The target was a GYD domain-containing protein from Chloroflexota.

Target sequence: MSYYLTQASYSSEAWMAQIKNPENRFEKLRPMLDGHGVEIIQAFFAFGEYDLVIIFSAPDEKTIASVLMTVAGSGAISQMKTTALMAIEEGIDALKAAGSVNYSPPTAN

Starting binder sequence: MTKKEAKEVLENFKKIAKKRFAPNGTVGLYEDEDSNLLYVRARSADKKKELTFSITRNSAEEDEEVPVTSIDFRYKELTEEEANQ

The predicted pose of the binder on its target:
């Protein structure tokens, strides 16, 4: 399982549809997401450059790319930026591995 | 993901974008070597609308397996000047 941060904006047409008939649009996406093994971990409306902030989990890069292509191609989204995330523990492990070449611990024992 | 695999994934977006701008829209797959960006760009037949879908990898090597760092999309309405480029 890998995690992704998506920041997205609705198109003007999608905003008009949301105002006219407000609903949780993420529930309409859920069957497609479930079919690909993709899960919404958290989702928020946001203030600023983007309208939505979403954290996804996905089994691999090809799967999340396919899901994002489908959403992007739907006409509901005007922009979307998705950034791959690394768990803090994984980042710490990578830092320890990089330092082991010439690393001397600051304290012994 | 290798660059070859990223291009294969982007070929699927070409199909989506071609349907969206049918008939007579244009779709291409491109590489920006300066930024290591692979992207699909599509334009409507009248050149007033543009879609871009991109994948970023931190390697220029064709066959090197490296993580994808970002996946981006933008829809844009073009000015007449932009449409003529």
């Amino acid at each position: 399982m890998s995690y992704y941060l998506t920041q997205a904006s609705y198109s003007s047409e999608a905003w008009m549809a949301q105002i006219k008939n407000p609903e949780n649009r993420f529930e309409k996406l859920r069957p497609m997401l479930d079919g690909h093994g993709v899960e919404i971990i958290q989702a928020f409306f946001a203030f600023g450059e983007y309208d939505l902030v979403i954290i996804f989990s996905a089994p691999d890069e090809k799967t999340i790319a396919s899901v994002l292509m489908t959403v992007a191609g739907s006409g509901a989204i005007s922009q979307m930026k998705t950034t791959a995330l690394m768990a803090i523990e994984e980042g710490i492990d990578a830092l320890k591995a990089a330092g082991s070449v010439n690393y001397s611990p600051p304290t012994a024992n | 993901m290798t660059k070859k695999e990223a291009k294969e994934v982007l070929e699927n977006f070409k199909k989506i974008a071609k349907k969206r701008f049918a008939p007579n829209g244009t779709v291409g797959l491109y590489e920006d070597e300066d930024s290591n960006l692979l992207y699909v760009r599509a334009r409507s037949a009248d050149k007033k609308k543009e879609l871009t879908f991109s994948i970023t990898r931190n390697s220029a090597e064709e066959d090197e397996e490296v993580p994808v760092t970002s996946i981006d999309f933008r829809y844009k309405e073009l000015t007449e000047e932009e449409a003529n480029q």

All structures and binding effects described here were predicted by computer, and none was measured.

Step 1 made three swaps in the binder, M1→F/L10→Y/R20→E. The variant looked like a far worse binder in the prediction than the starting design, which remained the template, the best design so far and the basis for the next swap. M1, ahead of the first helix, had rested against target E61 and K62, with a backbone hydrogen bond to E61. Within that helix, L10 had grazed target M69, and R20 had lain near target A72, G73 and G75. The variant could not be placed reliably on the target, so its contacts were unknown and no single swap could be blamed.

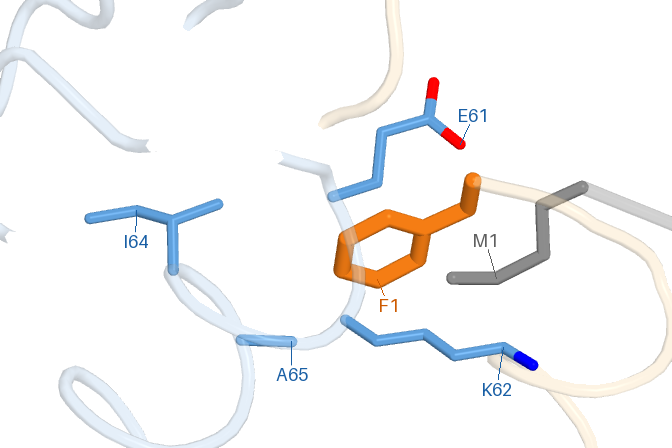
M1→F laid onto the earlier design's pose near target E61, K62, I64 and A65, with the old side chain in gray, the new one in orange and target residues in blue. Throughout, dashed lines are the polar contacts of just the one model drawn; the discussion ignores those that don't recur across predictions.

Step 2 introduced V9→L into the first helix, and it was a predicted improvement for binding. The valine had leaned on target M69, whereas the leucine settled against target K62. Leucine reaches farther and is more comfortable in a helix than valine, and either property may have helped, since the stem of a lysine offers a nonpolar surface to lie against. This variant became the template.

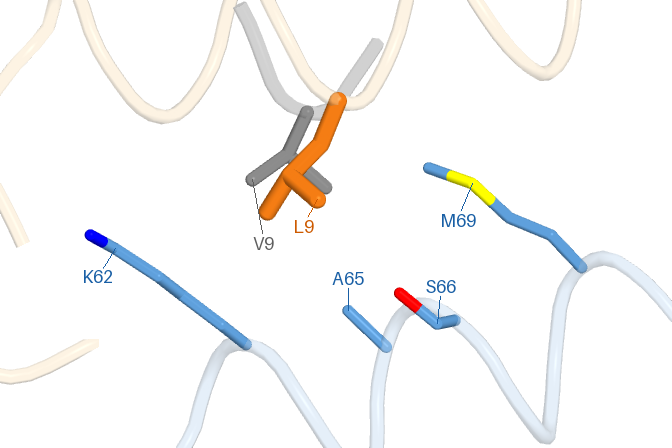
V9→L with target K62, A65, S66 and M69.

In step 3, once I16→V/I71→L/Y75→K was made, the modelled interaction with the target was preserved at about the template's level. In the first helix, V16 only brushed target G73, which I16 had pressed against. In the fourth strand, L71 kept the contacts with target A65 and L68 and the backbone hydrogen bond to target T82, and added packing against T82. Farther along, K75 kept the backbone bond to target S78 but lost the tyrosine's packing there. Elsewhere, binder L9 and L10 met target M69, and binder R20 bonded to the backbone of target G73. Gains and losses may have cancelled, and the swaps were not kept.

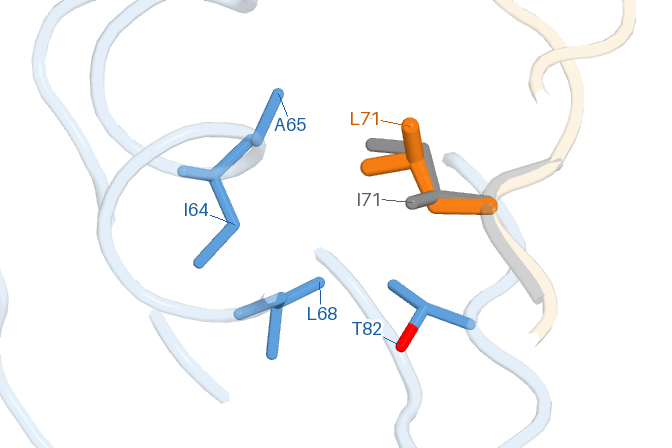
I71→L with target I64, A65, L68 and T82.

Step 4 tried Y75→F, and the variant's computed grip on the target was looser than before. The swap removed only a hydroxyl from this fourth-strand residue. Both rings lay against target S78, and both versions made the backbone hydrogen bond to it, so the contacts did not explain the decline. The template kept Y75.

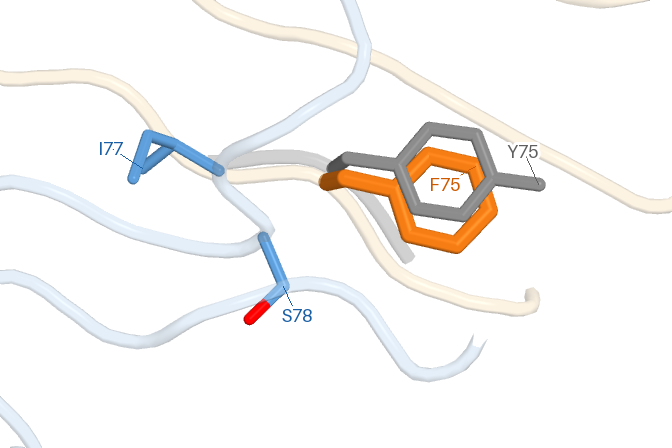
Y75→F with target I77 and S78.

In step 5, the N58→P variant looked like neither a better nor a worse binder than the template in the model. Position 58 sat in a binder loop, and neither residue had a lasting contact with the target. Proline restricts the backbone, which this loop apparently tolerated without benefit. The swap was dropped.

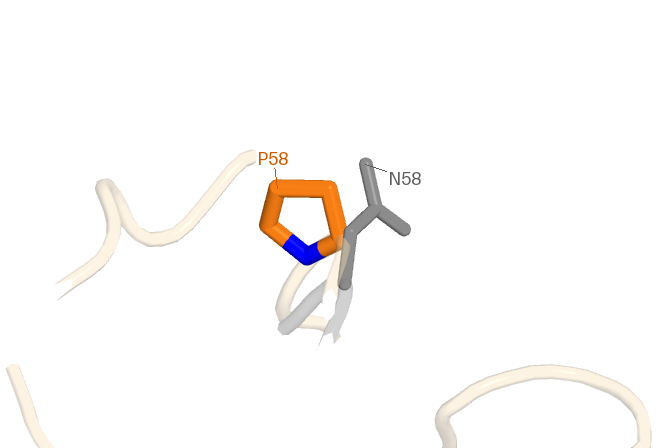
N58→P, with no target residue near enough to draw.

Step 6 put V66→Y into the loop before the fourth strand, a neutral change for predicted binding. The valine had only skimmed target E61, and the much larger tyrosine did no more. The extra ring seemed to find no useful surface, and V66 stayed.

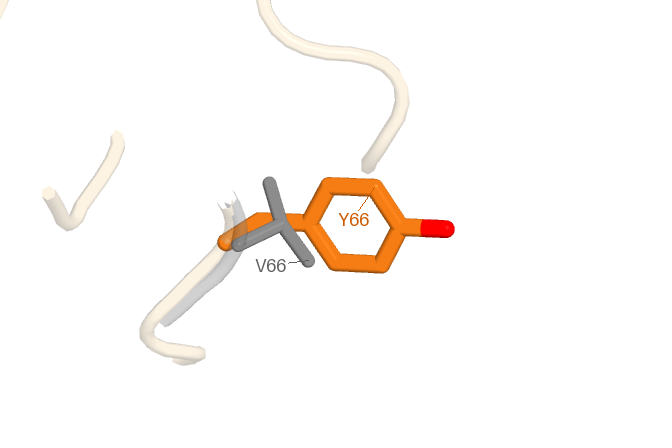
V66→Y, with no target residue in drawing range.

With L10→R in step 7, the computed interaction was severely undermined. L10, in the first helix, had lightly touched target M69, while the arginine made no stable target contact. Binder F53 and I71 both lost their packing against target L68. A close approach of like charges, binder E65 and target E61, also disappeared, evidently without compensating. The damage spread well beyond one light contact, suggesting that the leucine helped hold the binder's nonpolar face in shape and that a long, charged side chain could not. The template was unchanged.

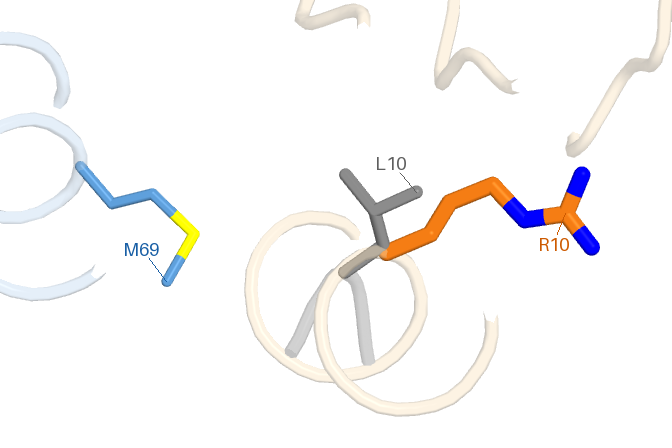
L10→R with target M69.

Step 8 was R74→Q, which left the predicted grip no tighter or looser than before. Both side chains, in the fourth strand, made only glancing contact with target S78 and Q79. The positive charge therefore seemed to contribute little here. The swap was not carried forward.

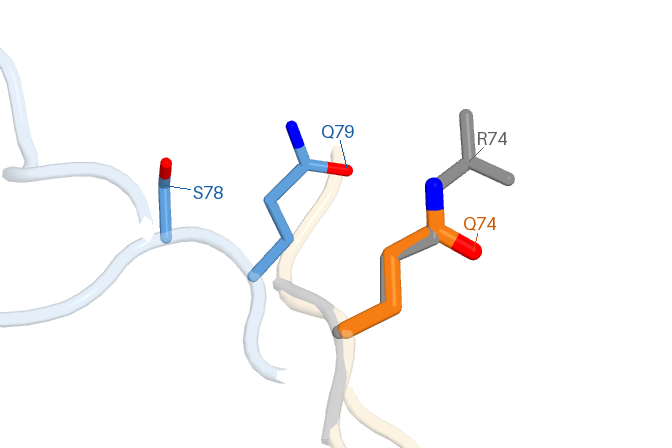
R74→Q with target S78 and Q79.

In step 9, the variant with I16→V alone was predicted to bind about as well as the template. As in step 3, shortening this helix residue weakened its contact with target G73. Binder F13 meanwhile came to rest on target A72, which may have made up the difference. I16 was retained.

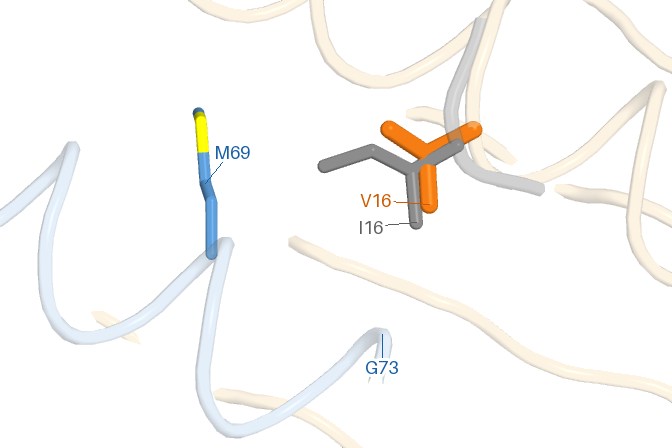
I16→V with target M69 and G73.

Step 10 introduced L51→A into the third strand, an improvement for modelled binding. Neither residue held a contact with the target, and the changes appeared elsewhere. Binder F13 gained packing against target A72, binder F21 met target G73, and binder R20 formed a hydrogen bond to the backbone of target S74. Binder Y75 lost its packing against target S78. Removing bulk plausibly let the first helix settle closer to the end of the target helix. The variant became the new template.

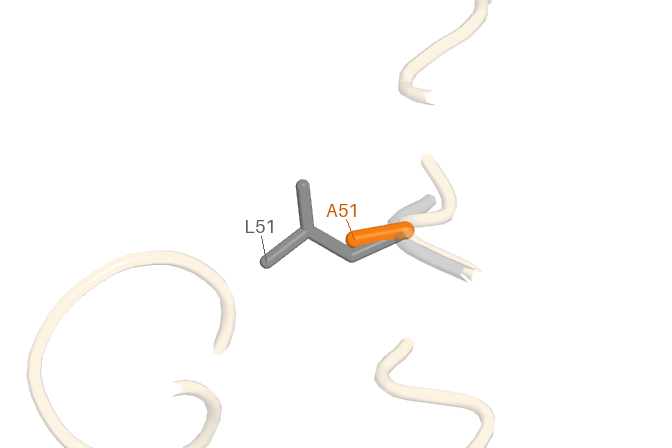
L51→A, with no target residue close enough to show.

Step 11 repeated Y75→F on this template, and the predicted interaction was essentially preserved. Both residues made just the backbone hydrogen bond to target S78. The swap that had cost something in step 4 now cost nothing evident, perhaps because the ring no longer lay against the target. Y75 stayed for this round.

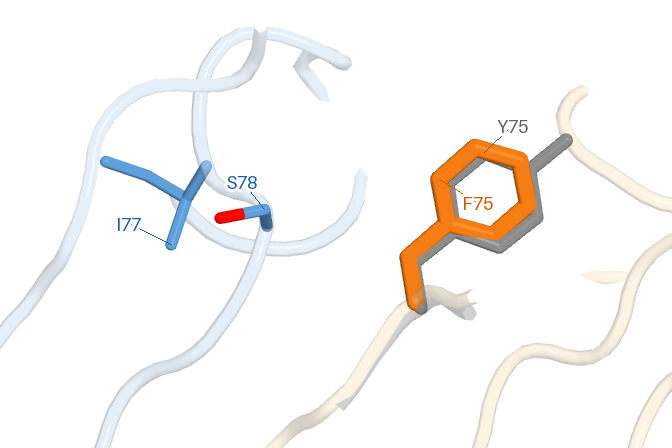
Y75→F with target I77 and S78.

In step 12, the E50→Q variant's expected grip was much the same as before. This third-strand position had no persistent contact with the target in either form, so removing its negative charge probably mattered little at the interface. The swap was set aside.

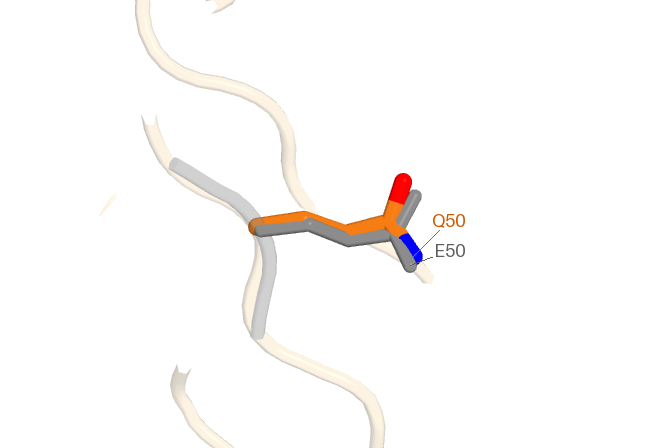
E50→Q, with no target residue near enough to appear.

Step 13 tested R74→N, and the variant looked like neither a stronger nor a weaker binder in the prediction. Asparagine, like arginine, only brushed target S78 and Q79. Together with step 8, this suggested that the position accepted polar side chains of different lengths, charged or not. R74 remained.

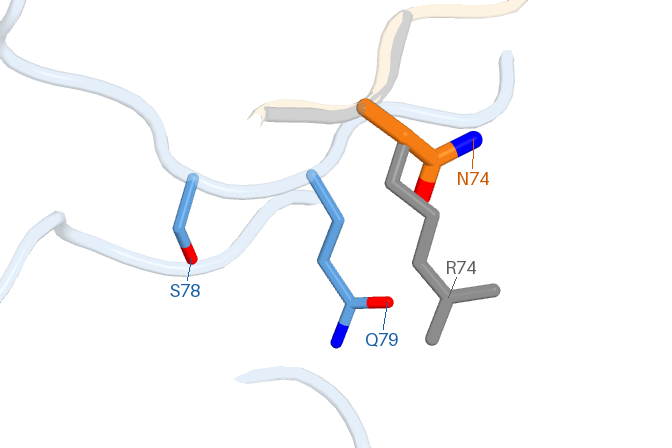
R74→N with target S78 and Q79.

Step 14 brought R20→D into the first helix, a major setback for predicted binding. The arginine had hydrogen-bonded to the backbone of target S74, whereas the aspartate merely grazed target G73. Binder F13 lost target A72 and binder F21 lost target G73, although binder I16 gained target M69. The end of a helix exposes backbone carbonyls, which suit a long, positive hydrogen-bond donor and likely disfavor an acid. The acidic swap at this position in step 1 fitted that reading, though it had not been made alone. The template kept R20.

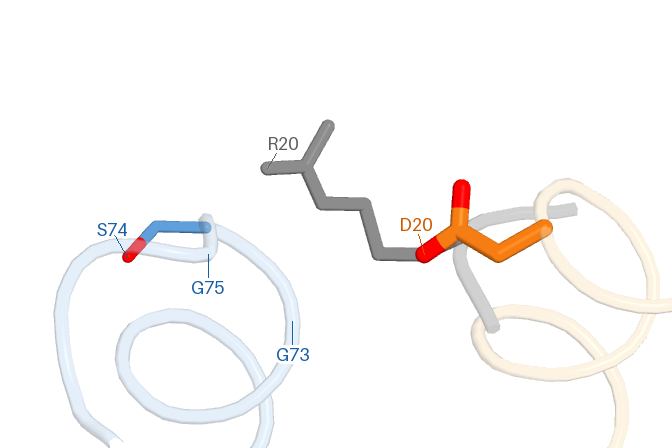
R20→D with target G73, S74 and G75.

Once V68→N was made in step 15, the modelled interaction was greatly weakened. V68, in the loop leading into the fourth strand, had both nestled against target E61 and hydrogen-bonded to it through the backbone. Asparagine kept the bond but lost the packing. Binder F13 also left target A72, the bond from binder R20 to target S74 vanished, and binder E65 moved away from target E61. The valine's compact nonpolar surface probably helped seat the whole binder, which the backbone bond alone could not do. The swap was discarded.

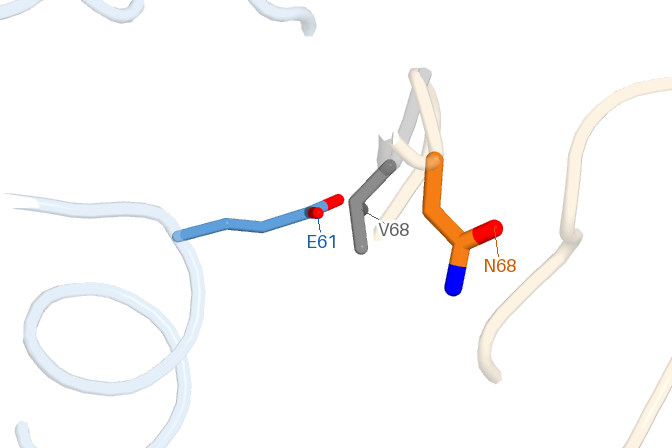
V68→N with target E61.

Step 16 combined L38→V/S70→E/Y75→F, and the variant's predicted grip was tighter than before. Position 38, in the second strand, had no regular target contact either way. In the fourth strand, S70 had hydrogen-bonded to the backbone of target T82, and E70 instead formed a salt bridge with target K81. F75 kept the backbone bond to target S78, and binder E65 no longer sat close to the like-charged target E61. Y75→F alone had been neutral on this template, and the salt bridge was a plausible source of the gain, but S70→E was never separated from L38→V. All three swaps entered the template.

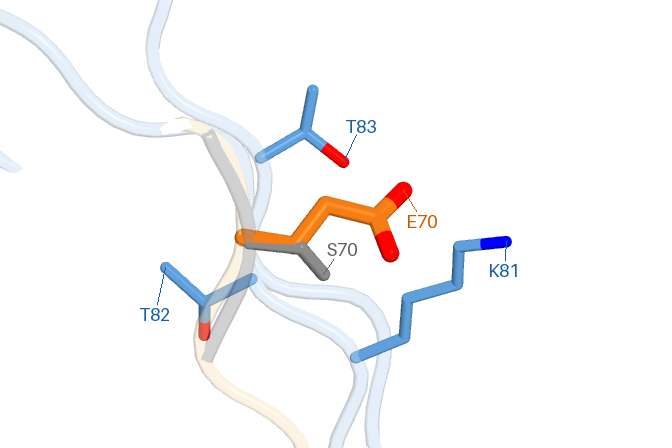
S70→E with target K81, T82 and T83.

In step 17, the V68→Y variant looked like a much poorer binder than the template in the model. The tyrosine lay against target A84, giving up both the packing and the backbone hydrogen bond with target E61. Binder L9 gained a contact with target M69, which did not make up for it. With both a small polar residue and a large aromatic one faring badly, this loop position seemed to need valine's size as well as its nonpolar character. V68 stayed.

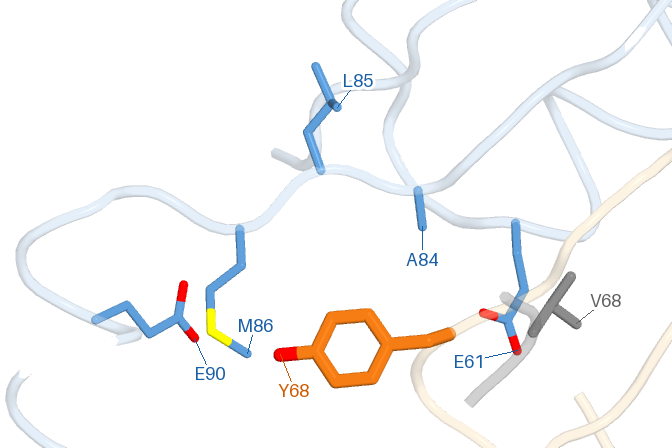
V68→Y with target E61, A84, L85, M86 and E90.

Step 18 introduced F21→Y into the first helix, a neutral change for computed binding. The phenylalanine had only skimmed target A72 and G73 in this template, while the tyrosine hydrogen-bonded to the backbone of A72. Binder E65 also returned to the vicinity of target E61, and that repulsion may have offset the new bond. The swap was not adopted.

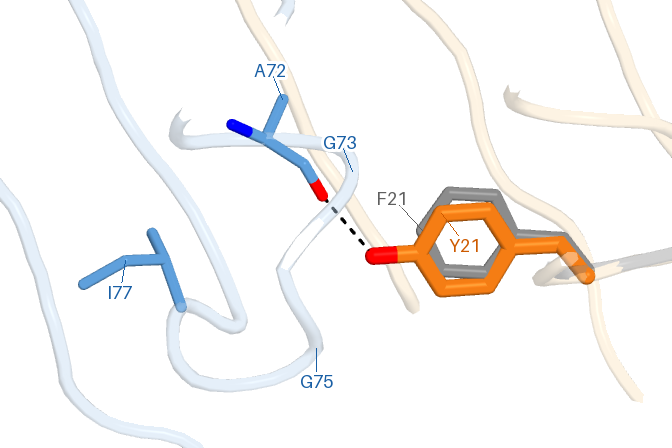
F21→Y with target A72, G73, G75 and I77.

The best design overall was the template from step 16, carrying V9→L/L38→V/L51→A/S70→E/Y75→F. It was predicted to bind far better than the starting design, and its interface was modelled with confidence.

Final binder sequence: MTKKEAKELLENFKKIAKKRFAPNGTVGLYEDEDSNLVYVRARSADKKKEATFSITRNSAEEDEEVPVTEIDFRFKELTEEEANQ

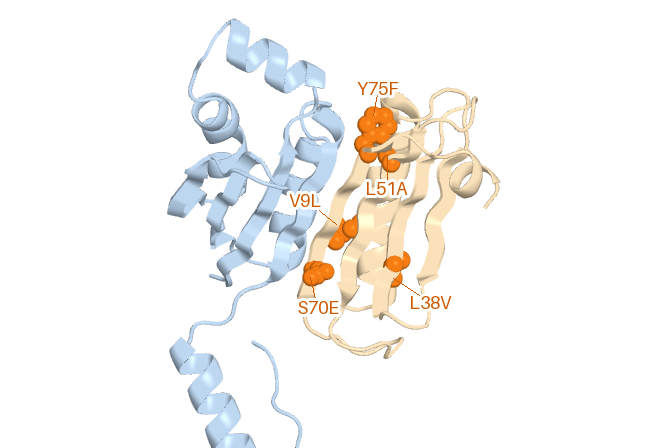
The final complex, with the target in pale blue, the binder in pale orange and side chains that differ from the start as orange spheres.

The predictions favored a binder that paired with the target's exposed strand and covered the neighboring helix with nonpolar side chains. Binder T69, I71, F73 and F75 made backbone hydrogen bonds to target A84, T82, M80 and S78, respectively. Binder L10, F13, F53, I71 and F73 together covered target A65, L68, M69 and A72, with F73 also reaching target I77 and M80. At the start of the target helix, binder M1 and V68 held target E61, while binder M1, L9 and a salt bridge from E5 engaged target K62.

Among the binder positions tested, the predictions preferred leucine at 9 and 10, a small residue at 51, a compact nonpolar valine at 68, and arginine at 20, facing the end of the target helix. An acid at 70, opposite target K81, was part of a favorable combination. Positions 50, 58, 66 and 74 tolerated the swaps tried, as did 16 and 21, while the preference at 75 depended on the template. The changes to avoid for predicted binding were a positive charge at 10, an acid at 20, and a polar or bulky replacement at 68.